Side-chain swaps in a minibinder against a cyclic nucleotide-binding domain-containing protein

The target is a cyclic nucleotide-binding domain-containing protein from Gammaproteobacteria, possibly represented here by a single domain. Its site is a mostly helical surface that mixes nonpolar and charged side chains, which a 65-residue binder meets with two helices.

Target sequence: MTDTANLLLLSSLGGELTEEEAAVLGNIMTPRELADGDYLIVQGTSDDSLHVLLEGKLEVVKSTGGGDVAGLAVLREGDLAGELSFIDSHEHTVGLRALCRCRILSLKREDFENVIDEHPQIVYKVMRAIARSTHRIVHRMNSEFIELNNYIFKQHGRY

Starting binder: GRREEAERAIRKAESLEKFLERLYPRIYKKYKDTDKAPELKEFFEETLAFLRRIKEEAKRLKRRQ

Modelled complex:
Amino acid sequence: MTDTANLLLLSSLGGELTEEEAAVLGNIMTPRELADGDYLIVQGTSDDSLHVLLEGKLEVVKSTGGGDVAGLAVLREGDLAGELSFIDSHEHTVGLRALCRCRILSLKREDFENVIDEHPQIVYKVMRAIARSTHRIVHRMNSEFIELNNYIFKQHGRY
Amino acid sequence: GRREEAERAIRKAESLEKFLERLYPRIYKKYKDTDKAPELKEFFEETLAFLRRIKEEAKRLKRRQ
Repeated sequence: MTDTANLLLLSSLGGELTEEEAAVLGNIMTPRELADGDYLIVQGTSDDSLHVLLEGKLEVVKSTGGGDVAGLAVLREGDLAGELSFIDSHEHTVGLRALCRCRILSLKREDFENVIDEHPQIVYKVMRAIARSTHRIVHRMNSEFIELNNYIFKQHGRY
Repeated sequence: GRREEAERAIRKAESLEKFLERLYPRIYKKYKDTDKAPELKEFFEETLAFLRRIKEEAKRLKRRQ
């Protein structure tokens, strides 16, 4: 099993993949390296690609008008990016800027679709991995809201 | 903020649903007479159900903002 396949199994993309499936997927992905300050994703563009951050940190940035950009969040090792462009060619609504040297694996939608007929389970498992990544964000925000409500109710209910 | 993230999650779930609905007839056509057919149908149905749940959770979160 290749180093690429091992890194995929550990990423958000690989949660349901077998070792063989990760090897197939890894063989159709392209490694990239970014220097500090390089952009993986430029706001307003579309690259039809899903990106996996293997090493390093990426800052989510958005133009604020007047030439300034604002940092909104930081992606960590194992995180995914570019899901909407990958699925539907949507323009990126944010940019991704490297905060250090980064290692990236990139998957073009065309290359992914070429394996559908031979490996339909890989396709579904990747789609579920994207869905799980999305759900984790929603679930975290919803849990924070529920925890606040539970705290308020417990204070009132214990009086 | 949280409203923007909830809206992004809804868009992702909707895009994934459309993608899976486009793919399933192609996969079904190829695998319908094989012993993989039940498993592939289950994957499709479970994934769609999960995406609907994500959208419902995100819509509730958006309304609370």

Every structure and binding outcome here comes from prediction, and none from experiment. Each variant is made from, and compared with, the best design so far, called the template. Swaps are always in the binder, and residues numbered above 65 belong to the target.

1. Ile27 to Leu and Phe43 to Trp. Ile27 touches the target's Ile116, Pro120 and Tyr124, and Phe43 touches Gln121, Tyr124 and Arg128. The pair is computed to be unfavorable. Leu27 loses Tyr124, Trp43 keeps only Tyr124, and polar links to Glu113 and Gln121 disappear. Either new shape may fit poorly around Tyr124.

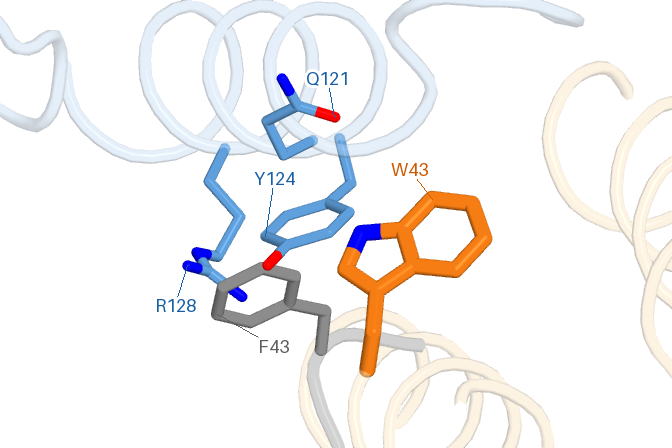
Phe43 to Trp near Gln121, Tyr124 and Arg128, with the old side chain gray, the new one orange and target residues blue. Here and below, any dashes link polar atoms that lie close in one sampled model; the text goes by what most predictions agree on, which may be fewer bonds.

2. Phe50 to Tyr. The original ring lies against Ala131, Arg132 and His135. The modelled interaction is essentially unchanged, and the template stays. Tyr50 keeps all three partners and adds a hydrogen bond to His135, suggesting that the shared ring matters more than the hydroxyl.

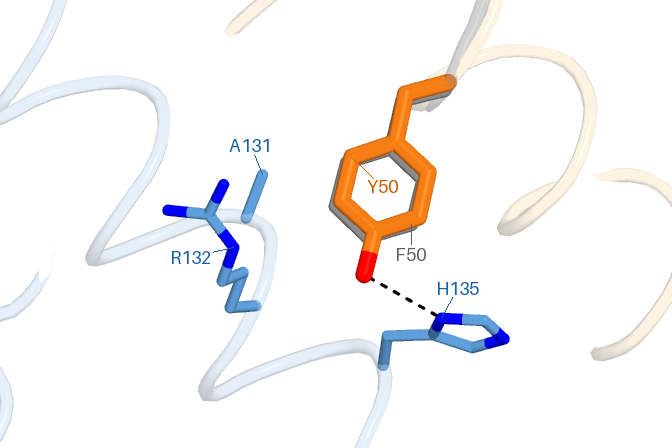
Phe50 to Tyr beside target Ala131, Arg132 and His135.

3. Arg26 to Ile and Arg64 to Met. Arg26 forms a salt bridge with Asp117, while Arg64 rests on Phe145. The modelled interaction gets weaker. Met64 still reaches Phe145, but Ile26 has no lasting partner, so the lost charge pair is a plausible cause, though it is not tested alone here.

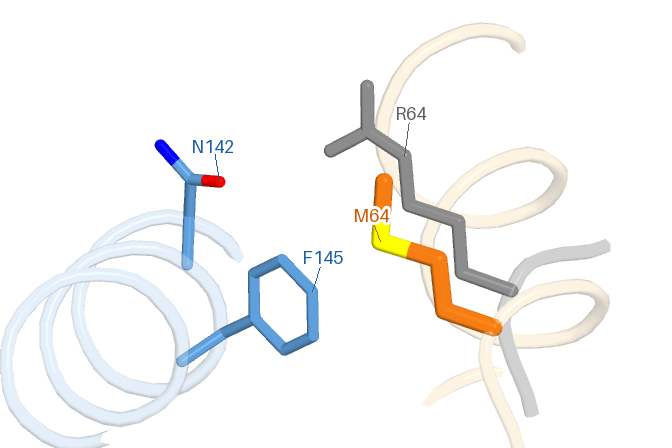
Arg64 to Met beside target Asn142 and Phe145.

4. Thr47 to Glu and Ile54 to Asp. Thr47 contacts Arg128, and Ile54 covers Ala131 and His135. This variant is computed to be strongly unfavorable. The binder shifts, leaving Glu47 grazing Ala131 and His135 while Asp54 hydrogen-bonds to His135 and Asn142. Those bonds probably cannot repay the cost of drawing carboxylates out of water into a largely nonpolar face.

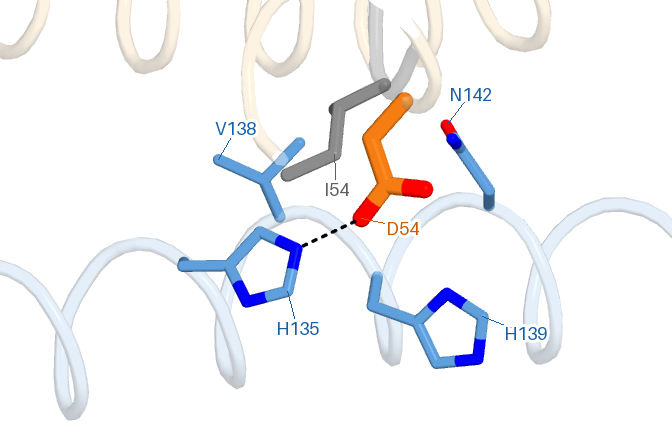
Ile54 to Asp near target His135, Val138 and Asn142, with the old binder overlaid on the new pose.

5. Lys30 to Ile. The lysine, on the first helix, leans on Asp117. The swap is computed to be unfavorable. Ile30 touches both Ile116 and Asp117, but binder Leu20 and Ile27 lose Tyr124, and Glu39 loses its hydrogen bond to Gln121. A branched side chain here may disturb the neighboring packing.

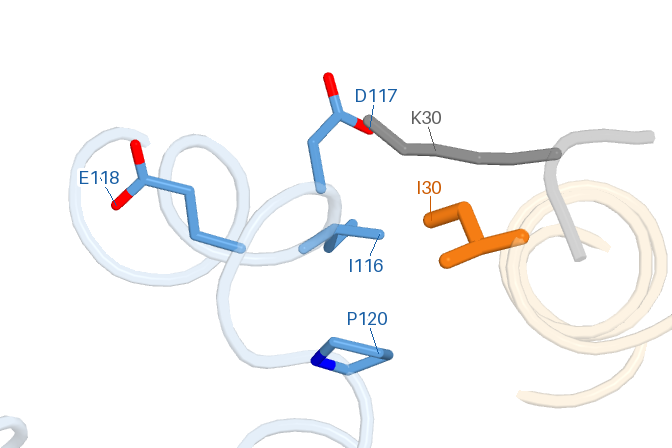
Lys30 to Ile among target Ile116, Asp117, Glu118 and Pro120.

6. Lys30 to Ser. The same lysine beside Asp117 is replaced. The predicted interaction holds about level, and lysine is retained. Ser30 only brushes Asp117, and the bond from Glu39 to Gln121 is again absent, so that loss alone is unlikely to explain the isoleucine result.

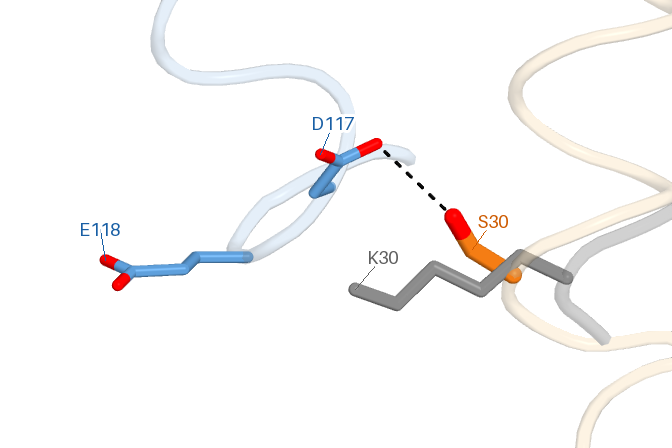
Lys30 to Ser beside target Asp117 and Glu118.

7. Lys12 to Leu and Thr47 to Leu. Lys12 forms a salt bridge with Glu83 and touches Leu84 and Thr134; Thr47 meets Arg128. The modelled interaction gets stronger, and this variant becomes the template. Leu12 additionally reaches Ile130, Leu47 adds Met127, and binder Arg8 takes over the bridge to Glu83. Better nonpolar coverage probably accounts for the gain, though neither swap can be credited separately.

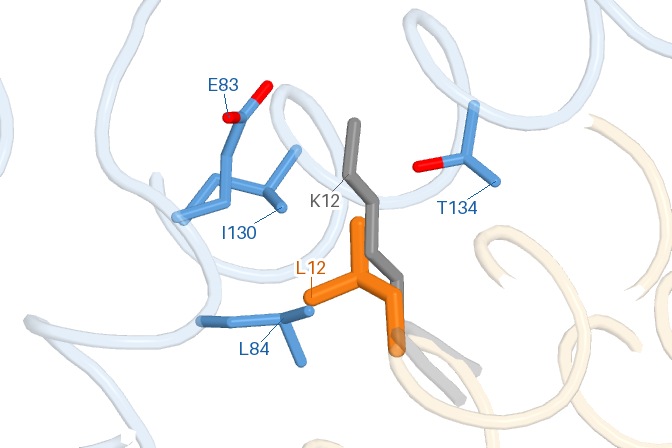
Lys12 to Leu among target Glu83, Leu84, Ile130 and Thr134.

8. Glu46 to Met. The glutamate makes only glancing contact with Arg128. The modelled interaction gets much weaker. Met46 finds no consistent partner, and farther along the second helix Glu57 and Arg64 lose their hydrogen bonds to His135 and Asn142. The local contacts do not explain so large an effect.

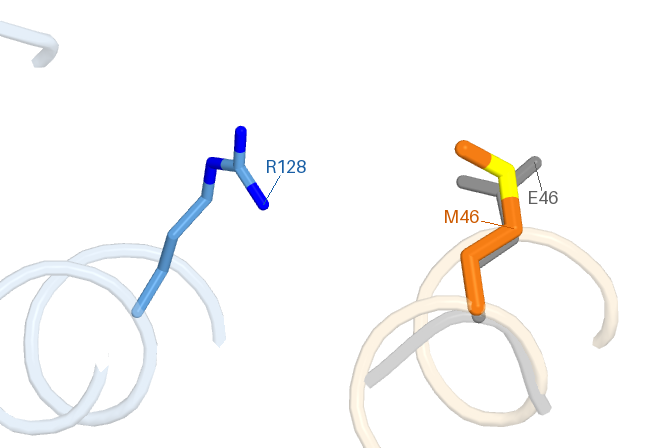
Glu46 to Met near target Arg128.

9. Tyr31 to Lys. Tyr31 hydrogen-bonds to the backbone of Asp117 and sits against Pro120. The swap is computed to be unfavorable. Lys31 preserves the backbone bond but leaves Pro120, while binder Lys30 gains a salt bridge to Asp117. A flexible chain seems a poor substitute for a ring against the proline.

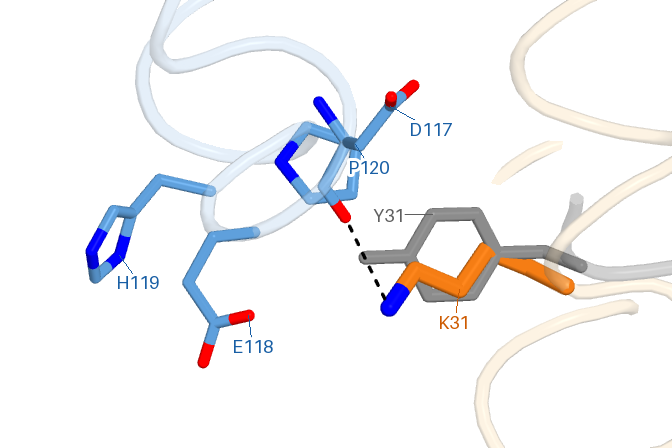
Tyr31 to Lys beside target Asp117, Glu118, His119 and Pro120.

10. Arg11 to Tyr. Arg11 touches Leu84 and hydrogen-bonds to the loop residue His90. The swap is computed to be neutral and is not kept. Tyr11 contacts both residues and bonds to Asp88, while binder Ser15 loses its own Asp88 bond and its contact with Ile87. The gains and losses may cancel.

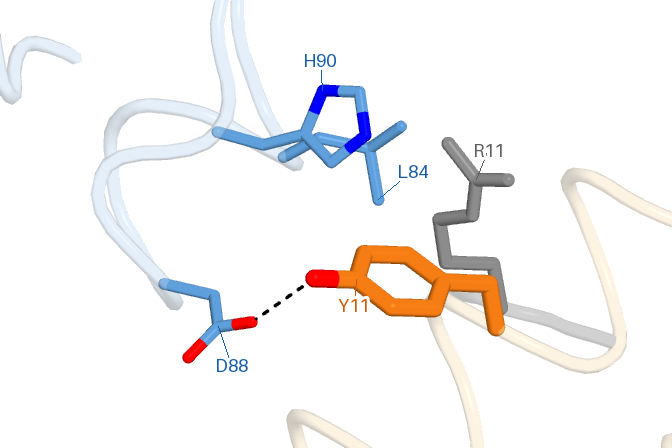
Arg11 to Tyr beside target Leu84, Asp88 and His90.

11. Glu5 to Asp, Glu57 to Arg and Arg64 to Met. Glu5 touches Met141, Glu57 bonds to His135, and Arg64 bonds to Asn142 while resting on Phe145. The combination is computed to be strongly unfavorable. The binder cannot be placed reliably, so neither the new contacts nor the responsible swap can be identified.

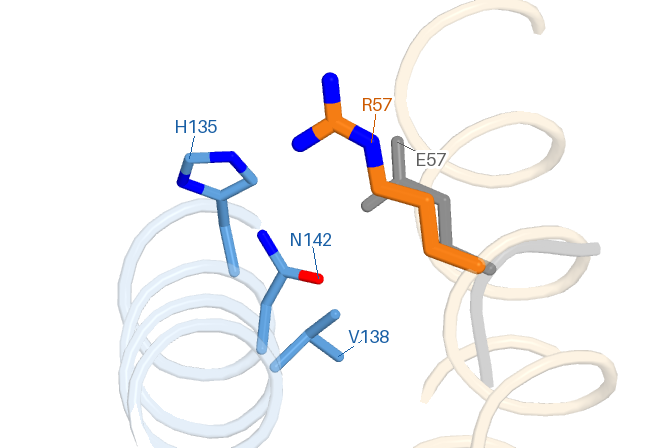
Glu57 to Arg with target His135, Val138 and Asn142.

12. Leu16 to Phe and Leu51 to Met. Leu16 nestles among Ile87, Met127, Ile130 and Ala131, whereas Leu51 scarcely reaches Ala131. The modelled interaction gets weaker. Phe16 keeps the same partners and Met51 settles on Ala131, but other contacts with Ile87, Tyr124 and Arg128 are lost, and binder Arg22 approaches the similarly charged Arg109. The added bulk may unsettle the fit.

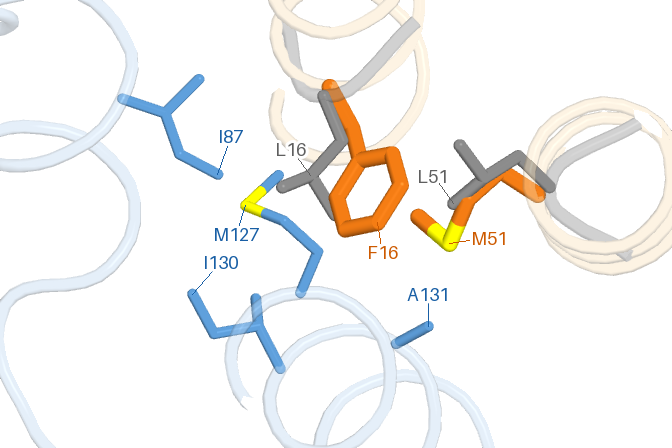
Leu16 to Phe and Leu51 to Met among target Ile87, Met127, Ile130 and Ala131.

13. Lys30 to Ala, Tyr31 to Phe and Glu46 to Arg. In this template Lys30 skims Asp117 and Glu118, Tyr31 engages Pro120 and the Asp117 backbone, and Glu46 grazes Arg128. A much weaker modelled interaction results. Ala30 touches Asp117 and Pro120, Phe31 keeps only Pro120, and Arg46 has no stable partner. The missing hydroxyl or a positive charge near Arg128 could contribute.

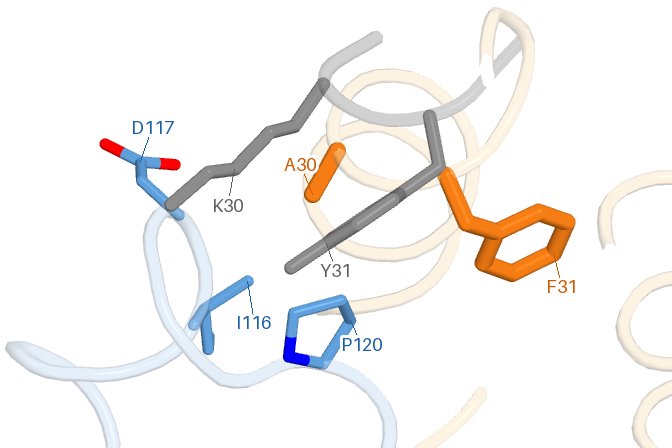
Tyr31 to Phe and Lys30 to Ala near target Ile116, Asp117 and Pro120, with the old binder overlaid on the new pose.

14. Arg26 to Phe. Here Arg26 pairs with Asp117 and also hydrogen-bonds to the backbone of Glu113. The swap is computed to be strongly unfavorable. Phe26 makes no persistent contact, like the isoleucine of variant 3. This single change suggests that the acidic patch needs a positively charged hydrogen-bond donor.

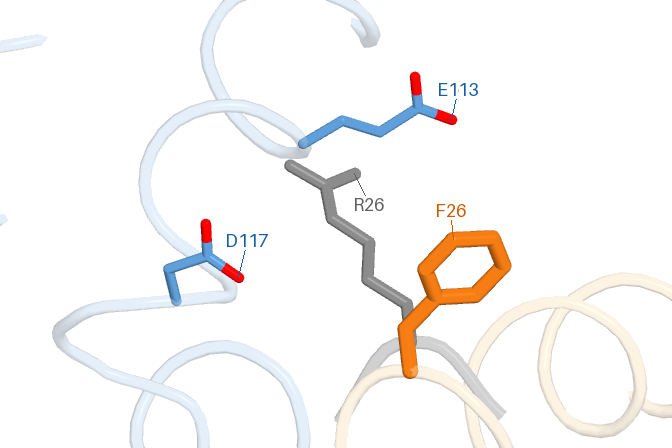
Arg26 to Phe beside target Glu113 and Asp117.

15. Phe43 to Tyr. The phenylalanine lies against Tyr124 and Arg128. The swap is computed to be favorable and enters the template. Tyr43 has the same partners, so the contacts leave the gain unexplained, although a hydroxyl might suit these partly polar surroundings.

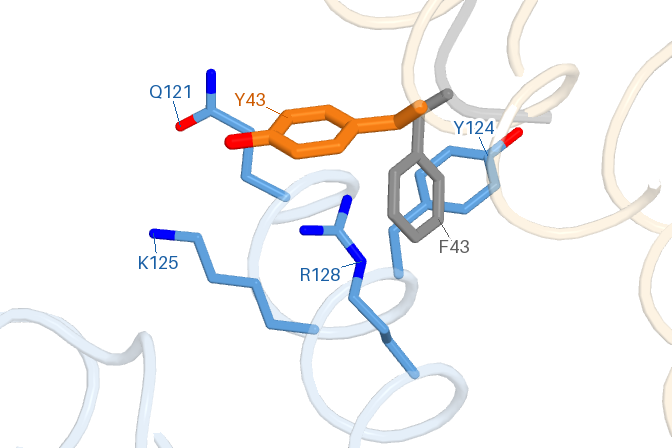
Phe43 to Tyr among target Gln121, Tyr124, Lys125 and Arg128.

16. Leu40 to Tyr, Tyr43 to Asn and Phe44 to Tyr. All three old residues touch Tyr124, with Leu40 also on Pro120 and Tyr43 on Arg128. The modelled interaction gets stronger, and all three swaps are carried forward. Tyr40 covers Pro120 and Gln121, Asn43 hydrogen-bonds to Gln121, and both Asn43 and Tyr44 contact Tyr124. Closer engagement of Gln121 may help, but the gain belongs to the set.

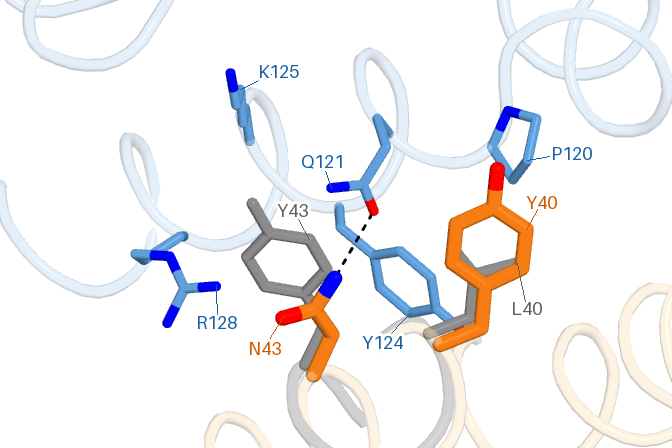
Tyr43 to Asn and Leu40 to Tyr near target Pro120, Gln121, Tyr124 and Arg128.

17. Leu61 to Met. Leu61, late in the second helix, rests on Met141. The modelled interaction changes little, and leucine stays. Met61 keeps Met141 and adds Asn142, while Arg64 loses its bond to Asn142 and Leu16 loses Met127. Either nonpolar side chain appears adequate here.

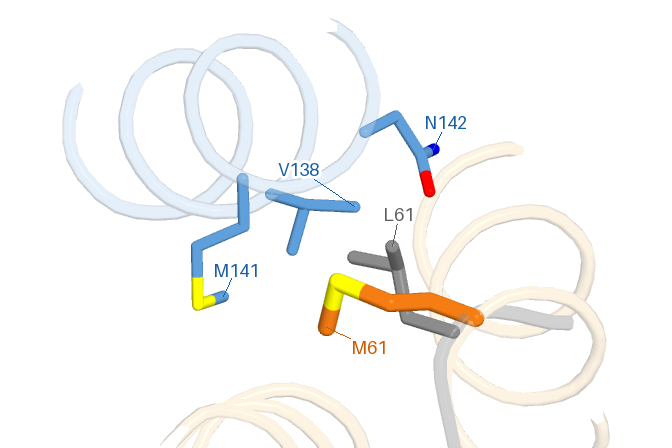
Leu61 to Met beside target Val138, Met141 and Asn142.

18. Leu12 to Phe, Tyr31 to His and Glu46 to Ser. Leu12 touches Glu83, Leu84, Ile130 and Thr134, Tyr31 meets Asp117 and Pro120, and Glu46 now has no regular partner. The variant is computed to be unfavorable. Phe12 adds Ile87, His31 reproduces the tyrosine's contacts, and Ser46 brushes Tyr124 and Arg128. Binder Arg8 loses its bridge to Glu83, perhaps through crowding by Phe12, though any of the swaps could be responsible.

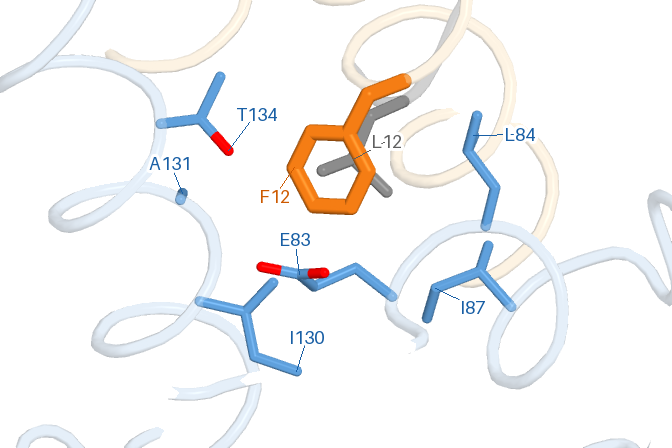
Leu12 to Phe among target Glu83, Leu84, Ile87, Ile130 and Thr134.

19. Arg11 to Tyr and Ser15 to Ala. Arg11 contacts Leu84 and His90, while Ser15 touches Ile87 and bonds to Asp88. The pair is computed to be about neutral, leaving the template unchanged. Tyr11 again bonds to Asp88, which Ala15 merely touches. As in variant 10, one hydrogen-bond donor seems to stand in for another.

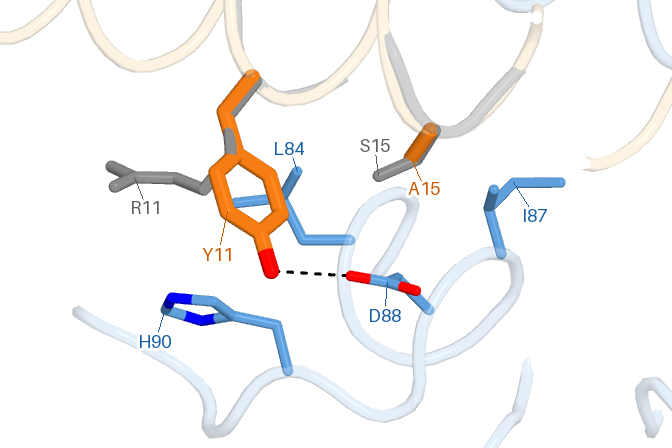
Arg11 to Tyr and Ser15 to Ala beside target Leu84, Ile87, Asp88 and His90.

The best design overall is variant 16, which differs from the start by Leu12, Tyr40, Asn43, Tyr44 and Leu47. Its modelled interaction is much stronger than that of the starting binder, and its interface is predicted with confidence.

Final binder: GRREEAERAIRLAESLEKFLERLYPRIYKKYKDTDKAPEYKENYEELLAFLRRIKEEAKRLKRRQ

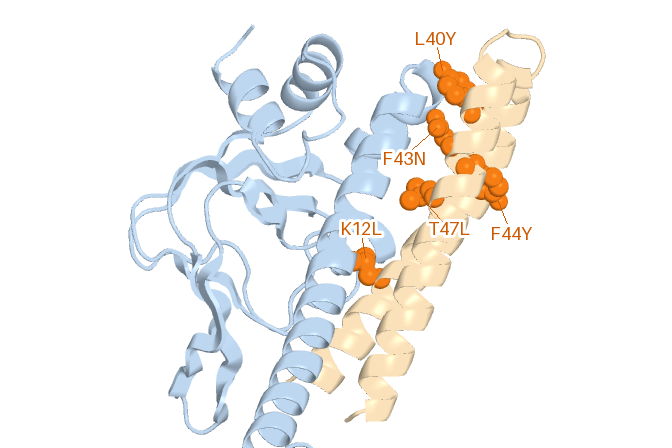
The final complex, with the target pale blue, the binder pale orange and side chains that differ from the start as orange spheres.

Against this target, the predictions favor a nonpolar center with specific polar contacts around it. Binder Leu12, Leu16 and Leu47 cover the patch around Leu84, Ile87, Met127 and Ile130, flanked by Phe19, Leu20 and Ile54 and by a ring, Phe or Tyr, at position 50. Near Asp117 they favor arginine at 26 and, at 31, a tyrosine that both bonds to the backbone and lies on Pro120. Around Gln121 and Tyr124 they favor Tyr40, Asn43 and Tyr44 together. Glu46 is best retained despite its sparse contacts, whereas positions 11, 15 and 61 allow some latitude.

The predictions disfavor nonpolar replacements for Arg26, isoleucine at 30, lysine at 31 and methionine at 46. On the less direct evidence of combined swaps, they also argue against acidic side chains at 47 and 54 and against bulkier rings at 12, 16 and 43.